# Meeting a Helix and a Sheet: Binder Design on a DUF503 Protein

## The surface and the two helices that cover it

The surface in question belonged to a bacterial DUF503 domain-containing protein, and it had two halves. One was the exposed face of a helix, with greasy residues set among polar and acidic ones. The other was the neighbouring edge of a sheet, where hydrophobic and acidic side chains sat close together. The binder was a small helical protein of 88 residues, and it covered this surface with its second and third helices. Structures and outcomes alike were computed: a model judged predicted interfaces, and nothing was measured at the bench.

Target sequence: MYVCKCWFDIHLLEEPNSLKRKRQIIKSLKDRIWNKFRVSVAEVGENDLWQKAEIGIAFVSSTGIIAEQIFSKILNLIDSEEEVEIVDMFYDIEKIKS

Starting binder sequence: QDFEEALAGMSLKELLELVDRIVDEVARSGAAGDEELLALVYQVFQQLVVYYLERRRARRGGAAAEEAVEESAEALVAALDRLRAVLQ

Predicted complex (target, then binder):
């Protein structure tokens, strides 16, 4: 079994940004990721800045290659969102019990 | 060298599609065991993440940023070449 975890630090591109606008964009992104991939997705961190959000994602897969392909599709989905920019990210796959 | 120039002209979507095609080809070949294939693909995606981030930072300009993009492109190409070598 493989566990995939990834994390995205994103900034909103519009100025001036508001907390309401941020919440709408982030909620939309989280909903789309969950609906398409059925993975655990949450806004993480304690950052309430208008322009910044951190998104954590985790899921399990029977094959590591499928997990990596899911990561690829998630990355593309987030990158295609015109209102945000990925500033940093992390990705890892762990083999748990073979 | 021409492969690095081709990467520079690709959007992230095109880059991910290219990597996915190479991964699928190697996986379907059966030439590598599951653990070897996963290790090779893991390195490709790790280098892709670095390359993507360096390209975005480079949009702000500077000679140091261009060098970092070139170094990360070379690392990504090397990882892709190792993955493709399984097909030889």
């Amino acid at each position: 079994m493989y566990v995939c975890k990834c994390w995205f630090d994103i900034h909103l591109l519009e100025e001036p940004n508001s907390l309401k606008r941020k919440r709408q964009i982030i909620k939309s992104l989280k909903d789309r990721i969950w609906n398409k991939f059925r993975v655990s997705v949450a806004e993480v961190g304690e950052n309430d800045l208008w322009q910044k959000a951190e998104i954590g994602i985790a899921f399990v897969s029977s094959t590591g290659i499928i997990a990596e392909q899911i990561f690829s599709k998630i990355l593309n989905l987030i990158d295609s969102e015109e209102e945000v920019e990925i500033v940093d990210m992390f990705y890892d796959i762990e083999k748990i019990k073979s | 060298q021409d492969f690095e120039e081709a990467l520079a002209g690709m959007s992230l979507k095109e880059l991910l599609e290219l990597v996915d095609r190479i991964v699928d080809e190697v996986a379907r070949s059966g030439a590598a065991g599951d653990e070897e294939l996963l290790a090779l693909v893991y390195q490709v995606f790790q280098q892709l993440v670095v390359y993507y981030l360096e390209r975005r930072r480079a949009r702000r300009g500077g000679a140091a940023a261009e060098e970092a993009v070139e170094e990360s492109a070379e690392a990504l190409v090397a990882a892709l070449d190792r993955l493709r070598a399984v097909l030889q």

In the starting model, the binder's helix 2 set Leu12 and Leu16 against the target's Ser72, Leu75, Asn76 and Asp79. Helix 3 did most of the work. Its Leu37, Leu38, Val41 and Phe45 ran along the target helix from Ile65 to Ser72, while Val49, Tyr52, Leu53 and Arg56 reached towards the strands around Ile86 and Met89.

## From the Glu68 face to the Asp88 edge

The first candidate carried L38Y + F45Y, both on the binder's helix 3. Leu38 had packed against the target's Tyr2, Gly64 and Glu68, and Phe45 against Glu68, Phe71, Ser72 and Tyr91. Now, when it came to L38Y + F45Y, predicted binding to the target got better, and this became the new parent sequence. Tyr38 kept all of Leu38's neighbours, while Tyr45 kept only Glu68 and Ser72. One inference is that a tyrosine hydroxyl suits those two polar residues better than a bare ring does, though the pair was tested together and neither can claim the credit.

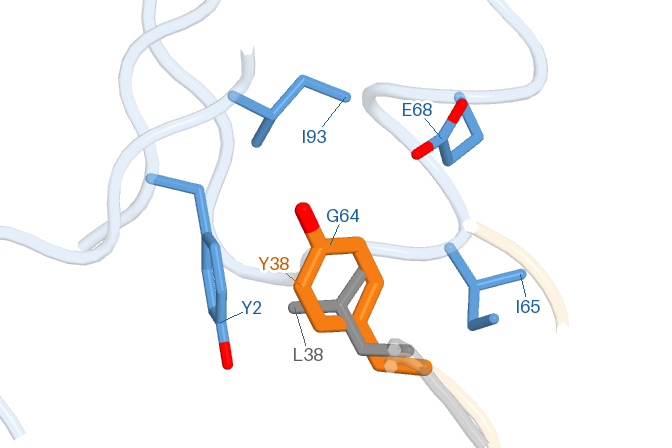
Close-up of L38Y, with the old side chain in gray, the new one in orange and the target's Tyr2, Gly64, Ile65, Glu68 and Ile93 in blue. The close-ups each come from a single predicted structure, whose polar contacts are dashed; the text goes by what most predictions agree on, which may be fewer bonds.

Next came L16K, on the binder's helix 2, where Leu16 rested on the target's Ser72 and Asn76. L16K, applied to this binder, yielded a looser predicted binder of the target, so the parent sequence stood. Lys16 did find new partners, with hydrogen bonds to Ser72 and Asn76. Meanwhile the binder's Leu12 lost its packing on Leu75 and Asp79. Probably the new polar contacts did not repay the greasy ones given up.

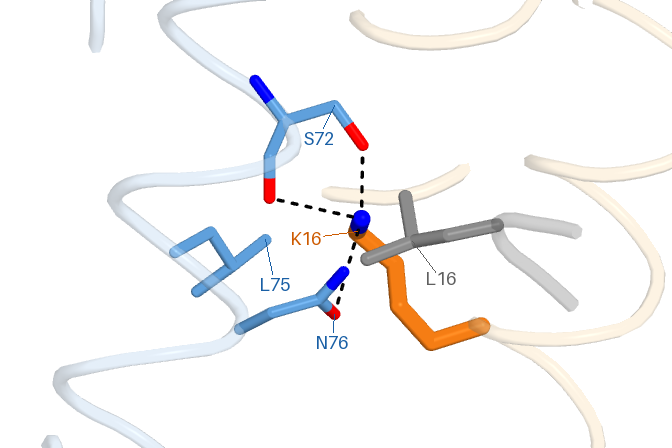
Close-up of L16K beside the target's Ser72, Leu75 and Asn76.

R57H moved the attention to the far end of helix 3, where the binder's Arg57 formed a salt bridge with the target's Asp88. Carrying R57H, the binder was probably no different from the parent sequence, which was kept. His57 made only slight contact with Val87, and the salt bridge was gone. That charge pair, it seems, had been adding little overall.

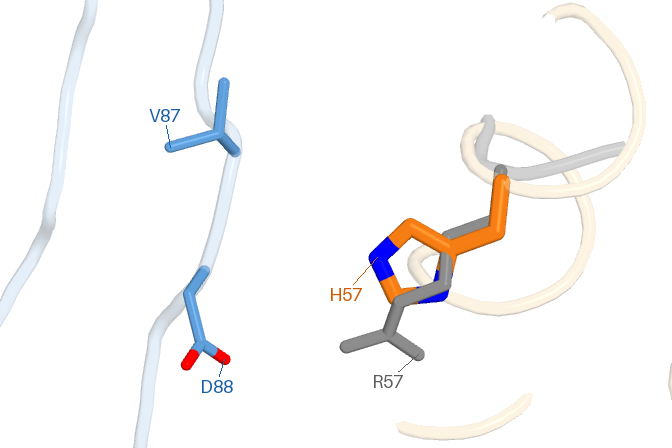
Close-up of R57H beside the target's Val87 and Asp88.

Then Y45W returned to the middle of helix 3, where the binder's Tyr45 lay against the target's Glu68 and Ser72. The thing to know about Y45W is that it weakened the predicted interaction with the target, and by a wide margin; the parent sequence stayed. On paper Trp45 gained, with a hydrogen bond to Glu68 and packing on Phe71, Ser72 and Tyr91. But its neighbours lost out: Tyr38 left Glu68, Tyr42 lost a hydrogen bond to Asp92, and Gln46 left Tyr91. The likely reason is size, with the larger ring system disturbing the side chains around it.

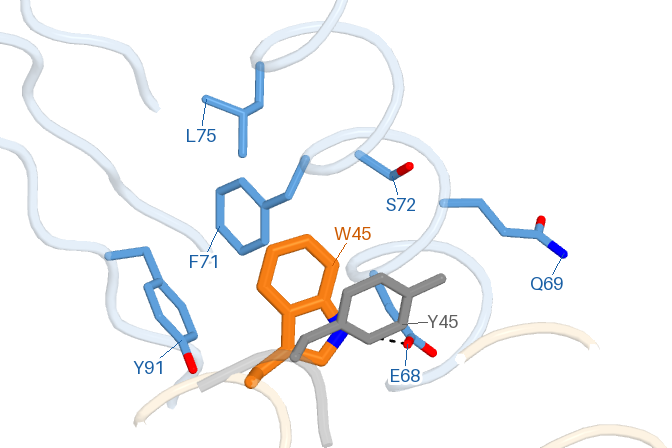
Close-up of Y45W beside the target's Glu68, Gln69, Phe71, Ser72, Leu75 and Tyr91.

## Gln69, Phe71 and Met89

D24N sat near the end of the binder's helix 2, where Asp24 shared a hydrogen bond with the target's Gln69. Judged against the parent sequence, the D24N variant's modelled hold on the target was firmer, and it became the new parent. Asn24 kept the hydrogen bond to Gln69. Since this replacement was made alone, the gain is its own. A fair guess is that a neutral amide suits Gln69 better than a negative charge, particularly with the acidic Glu68 next to it in the sequence.

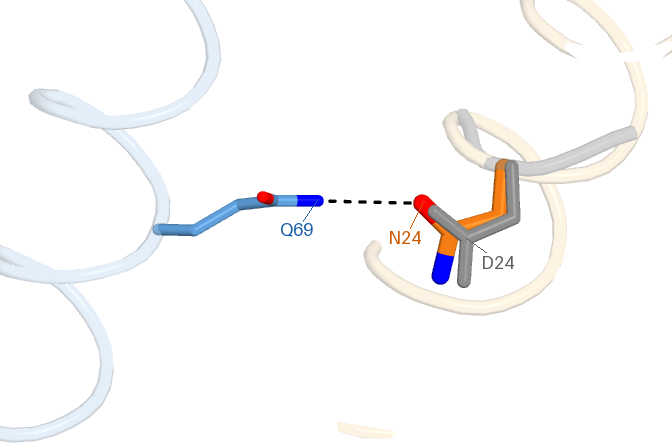
Close-up of D24N beside the target's Gln69.

The following candidate combined L16F + N24R + V49L. In the parent, the binder's Leu16 touched the target's Ser72 and Asn76, Asn24 bonded to Gln69, and Val49 packed on Phe71, Met89 and Tyr91. Now, with L16F + N24R + V49L in place, predicted binding got much worse, and the parent sequence was retained. Phe16 settled on Ser72 and Leu75, and Leu49 kept Val49's neighbours, but Arg24 had no steady partner on the target. All three new side chains were larger than the old ones, so crowding is a plausible cause, but the trial can't say which one mattered most.

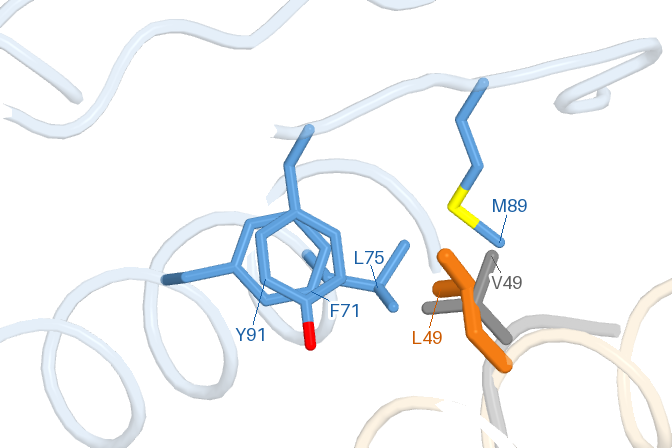
Close-up of V49L beside the target's Phe71, Leu75, Met89 and Tyr91.

V49A went the other way in size, at the same spot facing Phe71, Met89 and Tyr91. Applied to this binder, V49A yielded a predicted binder equivalent to the parent sequence, which carried on. Ala49 only grazed the three residues that Val49 had packed against. Elsewhere, the binder's Tyr38 gained a hydrogen bond to Glu68, which may have helped to offset the loss.

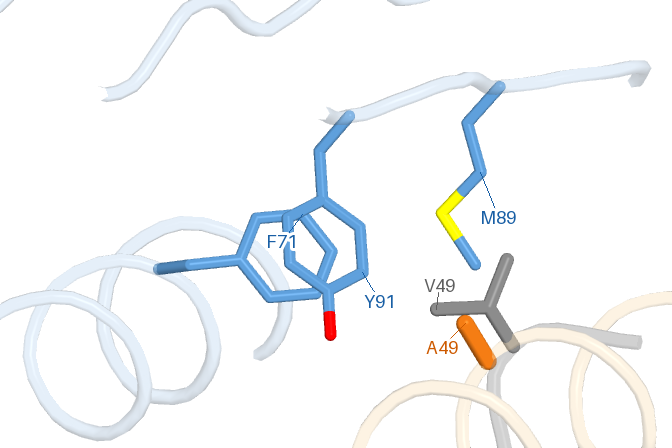
Close-up of V49A beside the target's Phe71, Met89 and Tyr91.

K13R + L53F came next. The binder's Lys13, on helix 2, made only slight contact with the target's Asn76, while Leu53, on helix 3, packed on Asp88 and Met89. Carrying K13R + L53F, the binder was probably weaker than the parent sequence, which remained in place. Arg13 behaved much as Lys13 had. Phe53 kept Met89 but traded Asp88 for Ile86 and Val87, and at a distance Asp20 lost its hydrogen bond to Gln69. The bulk of phenylalanine may have upset the fit here, though the two replacements weren't separated.

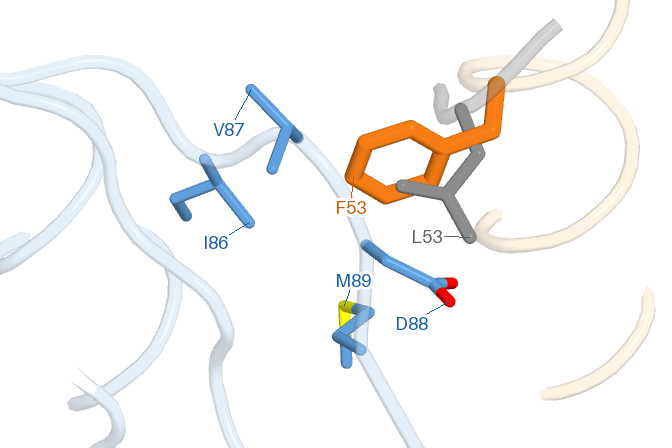
Close-up of L53F beside the target's Ile86, Val87, Asp88 and Met89.

Q46R + L53M + D81R followed. The binder's Gln46 packed on the target's Tyr91 and its side chain bonded to that residue's backbone; Leu53 again faced Asp88 and Met89; Asp81, on helix 4, touched nothing steadily. The thing to know about Q46R + L53M + D81R is that it left the predicted interaction with the target alone, and the parent sequence did not change. Arg46 reproduced both of Gln46's contacts, Met53 held on to Met89, and Arg81 stayed clear of the target. Methionine is close to leucine in size and greasiness, which fits the result, although small opposing effects could be hidden in a triple.

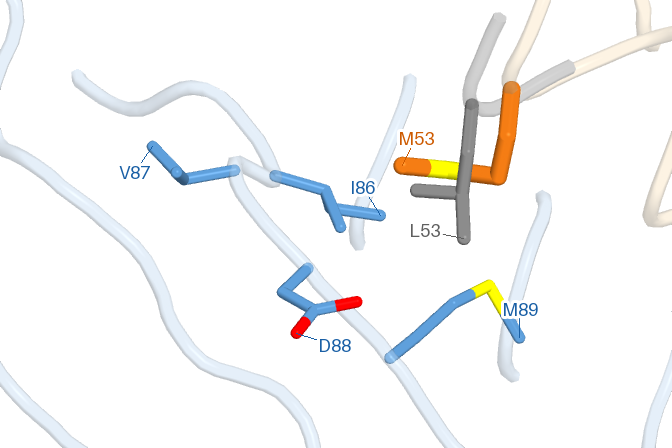
Close-up of L53M beside the target's Ile86, Val87, Asp88 and Met89.

## The Tyr2 corner and its surroundings

Y38L + Y45F + R60Y touched three places along helix 3. The binder's Tyr38 packed on the target's Tyr2, Gly64 and Glu68, Tyr45 on Glu68 and Ser72, and Arg60 formed a salt bridge with Glu85. Judged against the parent sequence, this variant's predicted hold on the target was far looser, and the parent was kept. Leu38 and Phe45 still packed on the same residues, with Tyr91 added for Phe45, but Tyr60 found no steady partner. Two hydroxyls and a charge pair had gone at once, and that loss of polar character is the likeliest common thread.

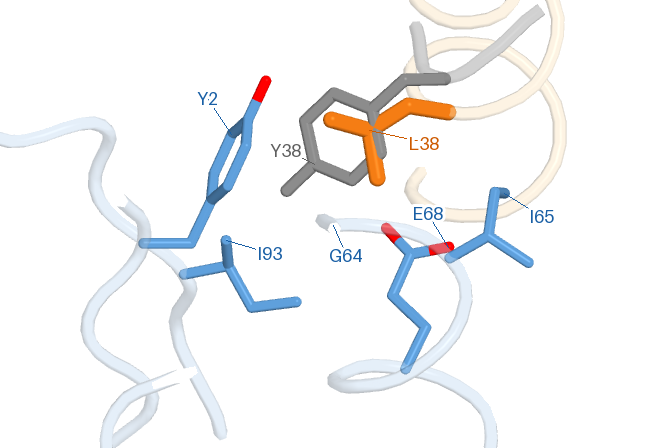
Close-up of Y38L beside the target's Tyr2, Gly64, Ile65, Glu68 and Ile93.

Y38T then tested position 38 by itself, against the same Tyr2, Gly64 and Glu68. Now, when it came to Y38T, predicted binding stayed about where it was, and so did the parent sequence. Thr38 kept Tyr2 and Gly64 but let go of Glu68. Apparently this corner does not depend on a large ring.

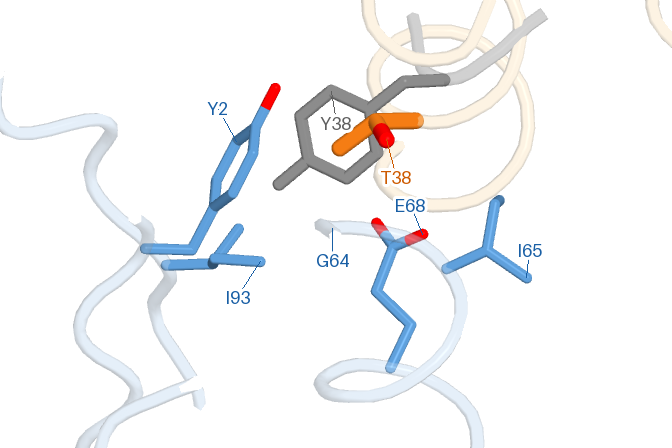
Close-up of Y38T beside the target's Tyr2, Gly64, Ile65, Glu68 and Ile93.

L37A + Y38V + R60N worked the same stretch. The binder's Leu37 packed on the target's Ile65, Tyr38 sat at its usual corner, and Arg60 paired with Glu85. Applied to this binder, L37A + Y38V + R60N yielded a predicted binder about equal to the parent sequence, which continued. Ala37 still reached Ile65, and Val38 covered Tyr2, Gly64 and Ile65, while Asn60 lost the salt bridge. The small greasy side chains probably kept enough contact at this end, though again a triple can mask offsetting effects.

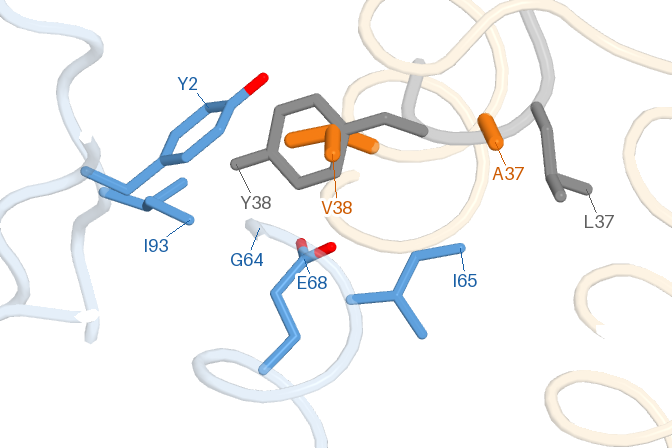
Close-up of Y38V and L37A beside the target's Tyr2, Gly64, Ile65, Glu68 and Ile93.

## The charged rim: Lys73, Asp79 and Glu85

L16V + Q46R + R56Q spanned both binder helices. Leu16 touched the target's Ser72 and Asn76, Gln46 engaged Tyr91, and Arg56 held salt bridges with Asp79 and Glu85 as well as a hydrogen bond to the backbone of Ile86. Carrying L16V + Q46R + R56Q, the binder was probably stronger than the parent sequence, and it took over as the new parent. Val16 kept Ser72, Arg46 made only light contact with Tyr91, and Gln56 kept the Ile86 bond but neither salt bridge. Those direct changes don't explain a gain. One possible contributor is the binder's Asp20, which now formed a salt bridge with Lys73.

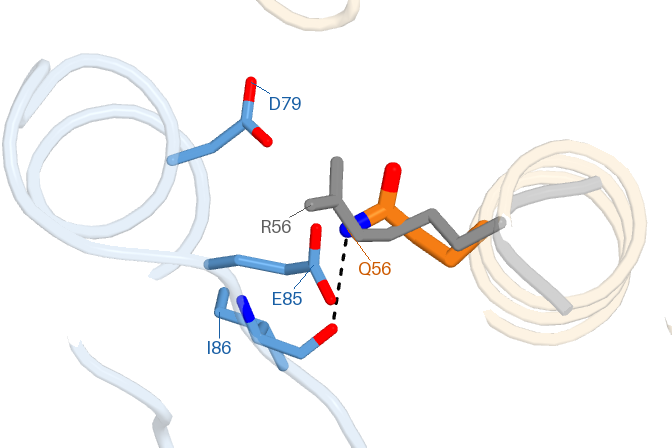
Close-up of R56Q beside the target's Asp79, Glu85 and Ile86.

D20K + L53I + R57M was built on that new parent. The binder's Asp20 paired with the target's Lys73, Leu53 packed on Asp88 and Met89, and Arg57 lay lightly against Asp88. The thing to know about D20K + L53I + R57M is that it severely weakened the predicted interaction with the target, so the parent sequence held. Lys20 now placed one positive charge near another, Ile53 kept only Met89, and Met57 touched nothing steadily. Repulsion between Lys20 and Lys73 is the plainest suspect, but it was not isolated.

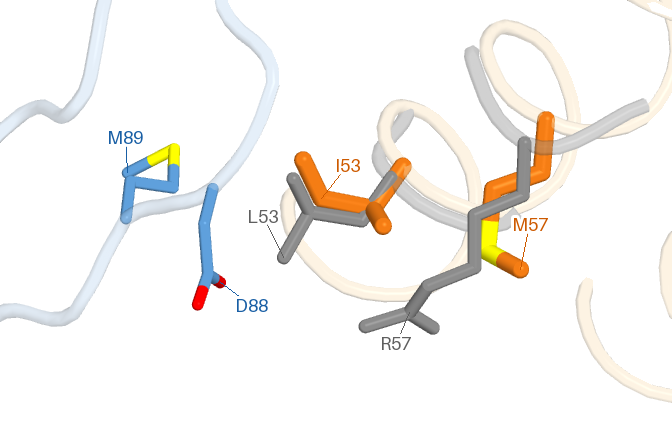
Close-up of L53I and R57M beside the target's Asp88 and Met89.

## Phe71, Ser72 and Gln69 on the newer parent

V49A was then made on this newer parent, where the binder's Val49 still packed on the target's Phe71, Met89 and Tyr91. Judged against the parent sequence, the V49A variant's predicted hold was neither firmer nor looser, and the parent was unchanged. Ala49 made only light contact with all three, and the binder's Arg60 lost its salt bridge with Glu85. The extra bulk of valine seems to be worth little here.

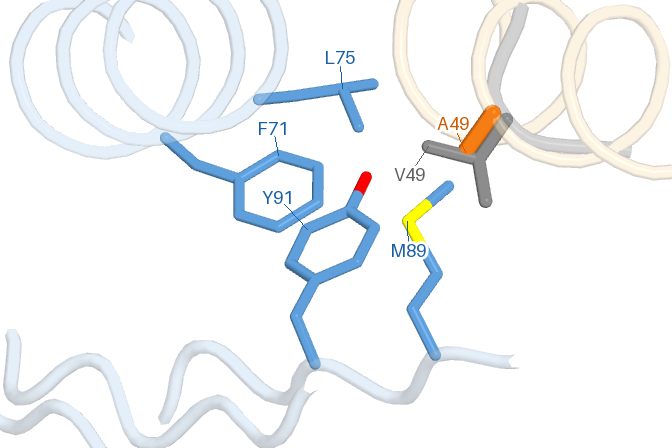
Close-up of V49A beside the target's Phe71, Leu75, Met89 and Tyr91.

K13G + Y45F paired the two helices once more. The binder's Lys13 packed on the target's Asn76 and bonded to it through its own backbone, while Tyr45 packed on Glu68, Gln69 and Ser72 and hydrogen-bonded to Gln69. Now, when it came to K13G + Y45F, predicted binding got worse, and the parent sequence stayed. Gly13 kept the backbone bond but not the packing, and Phe45 kept the packing but not the bond to Gln69. The missing hydroxyl is a reasonable explanation, although glycine also tends to loosen a helix, and the two were not tested apart.

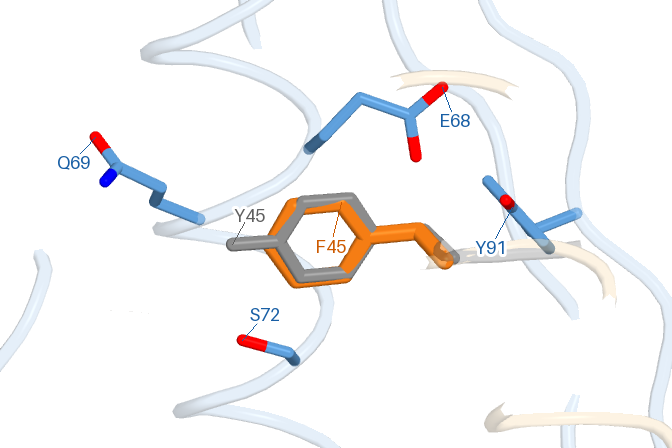
Close-up of Y45F beside the target's Glu68, Gln69, Ser72 and Tyr91.

The best design was therefore the parent sequence set by L16V + Q46R + R56Q, which also carried L38Y, F45Y and D24N. It was predicted to bind far better than the starting design, through a confidently modelled interface.

Final binder sequence: QDFEEALAGMSLKELVELVDRIVNEVARSGAAGDEELYALVYQVYRQLVVYYLERQRARRGGAAAEEAVEESAEALVAALDRLRAVLQ

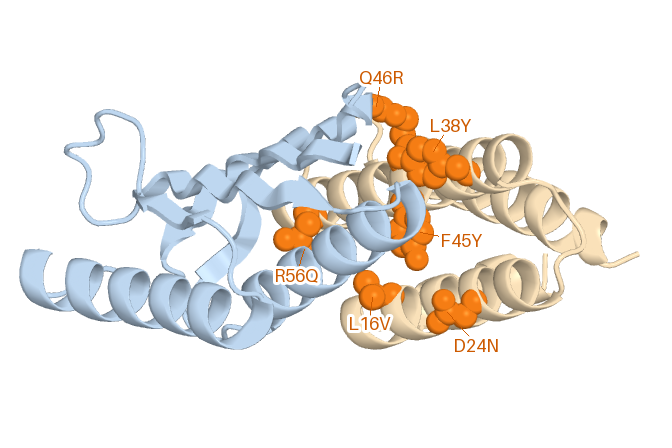
The whole final complex, with the target in pale blue, the binder in pale orange and the side chains that differ from the start shown as orange spheres.

## What this surface asks of a binder

The predictions favor tyrosine at binder position 45, facing the target's Glu68, Gln69 and Ser72. Tryptophan alone was far worse there, and both candidates that put phenylalanine back lost ground, though each carried other replacements. Aromatic with a hydroxyl, and no larger, is the best reading.

On helix 2, position 24 favors a neutral asparagine for Gln69, the one gain that a single replacement isolated. Position 16 appears to want a modest greasy side chain: lysine alone was worse, phenylalanine came in a failing trio, and valine in a successful one. At position 20 an acid suits Lys73, and a lysine there is best avoided, with the caution that it was tried only in company.

Other positions were more forgiving. Position 38 accepted threonine without a predicted loss, and position 49 accepted alanine on two different parents. Position 53, over Met89, seems content with leucine or methionine, while phenylalanine and isoleucine appeared only in weaker combinations. At the acidic rim, swapping Arg57 for histidine cost nothing clear, and the best design did without Arg56's salt bridges. Leu12 and Tyr52 also contact the target, but they were never varied, so their worth remains an open question.

The broader lesson is about counting. Trp45 and Lys16 both gained contacts of their own and still scored as weaker binders. For this target, the predictions favor side chains that match their neighbours in size and charge and leave the surrounding packing undisturbed.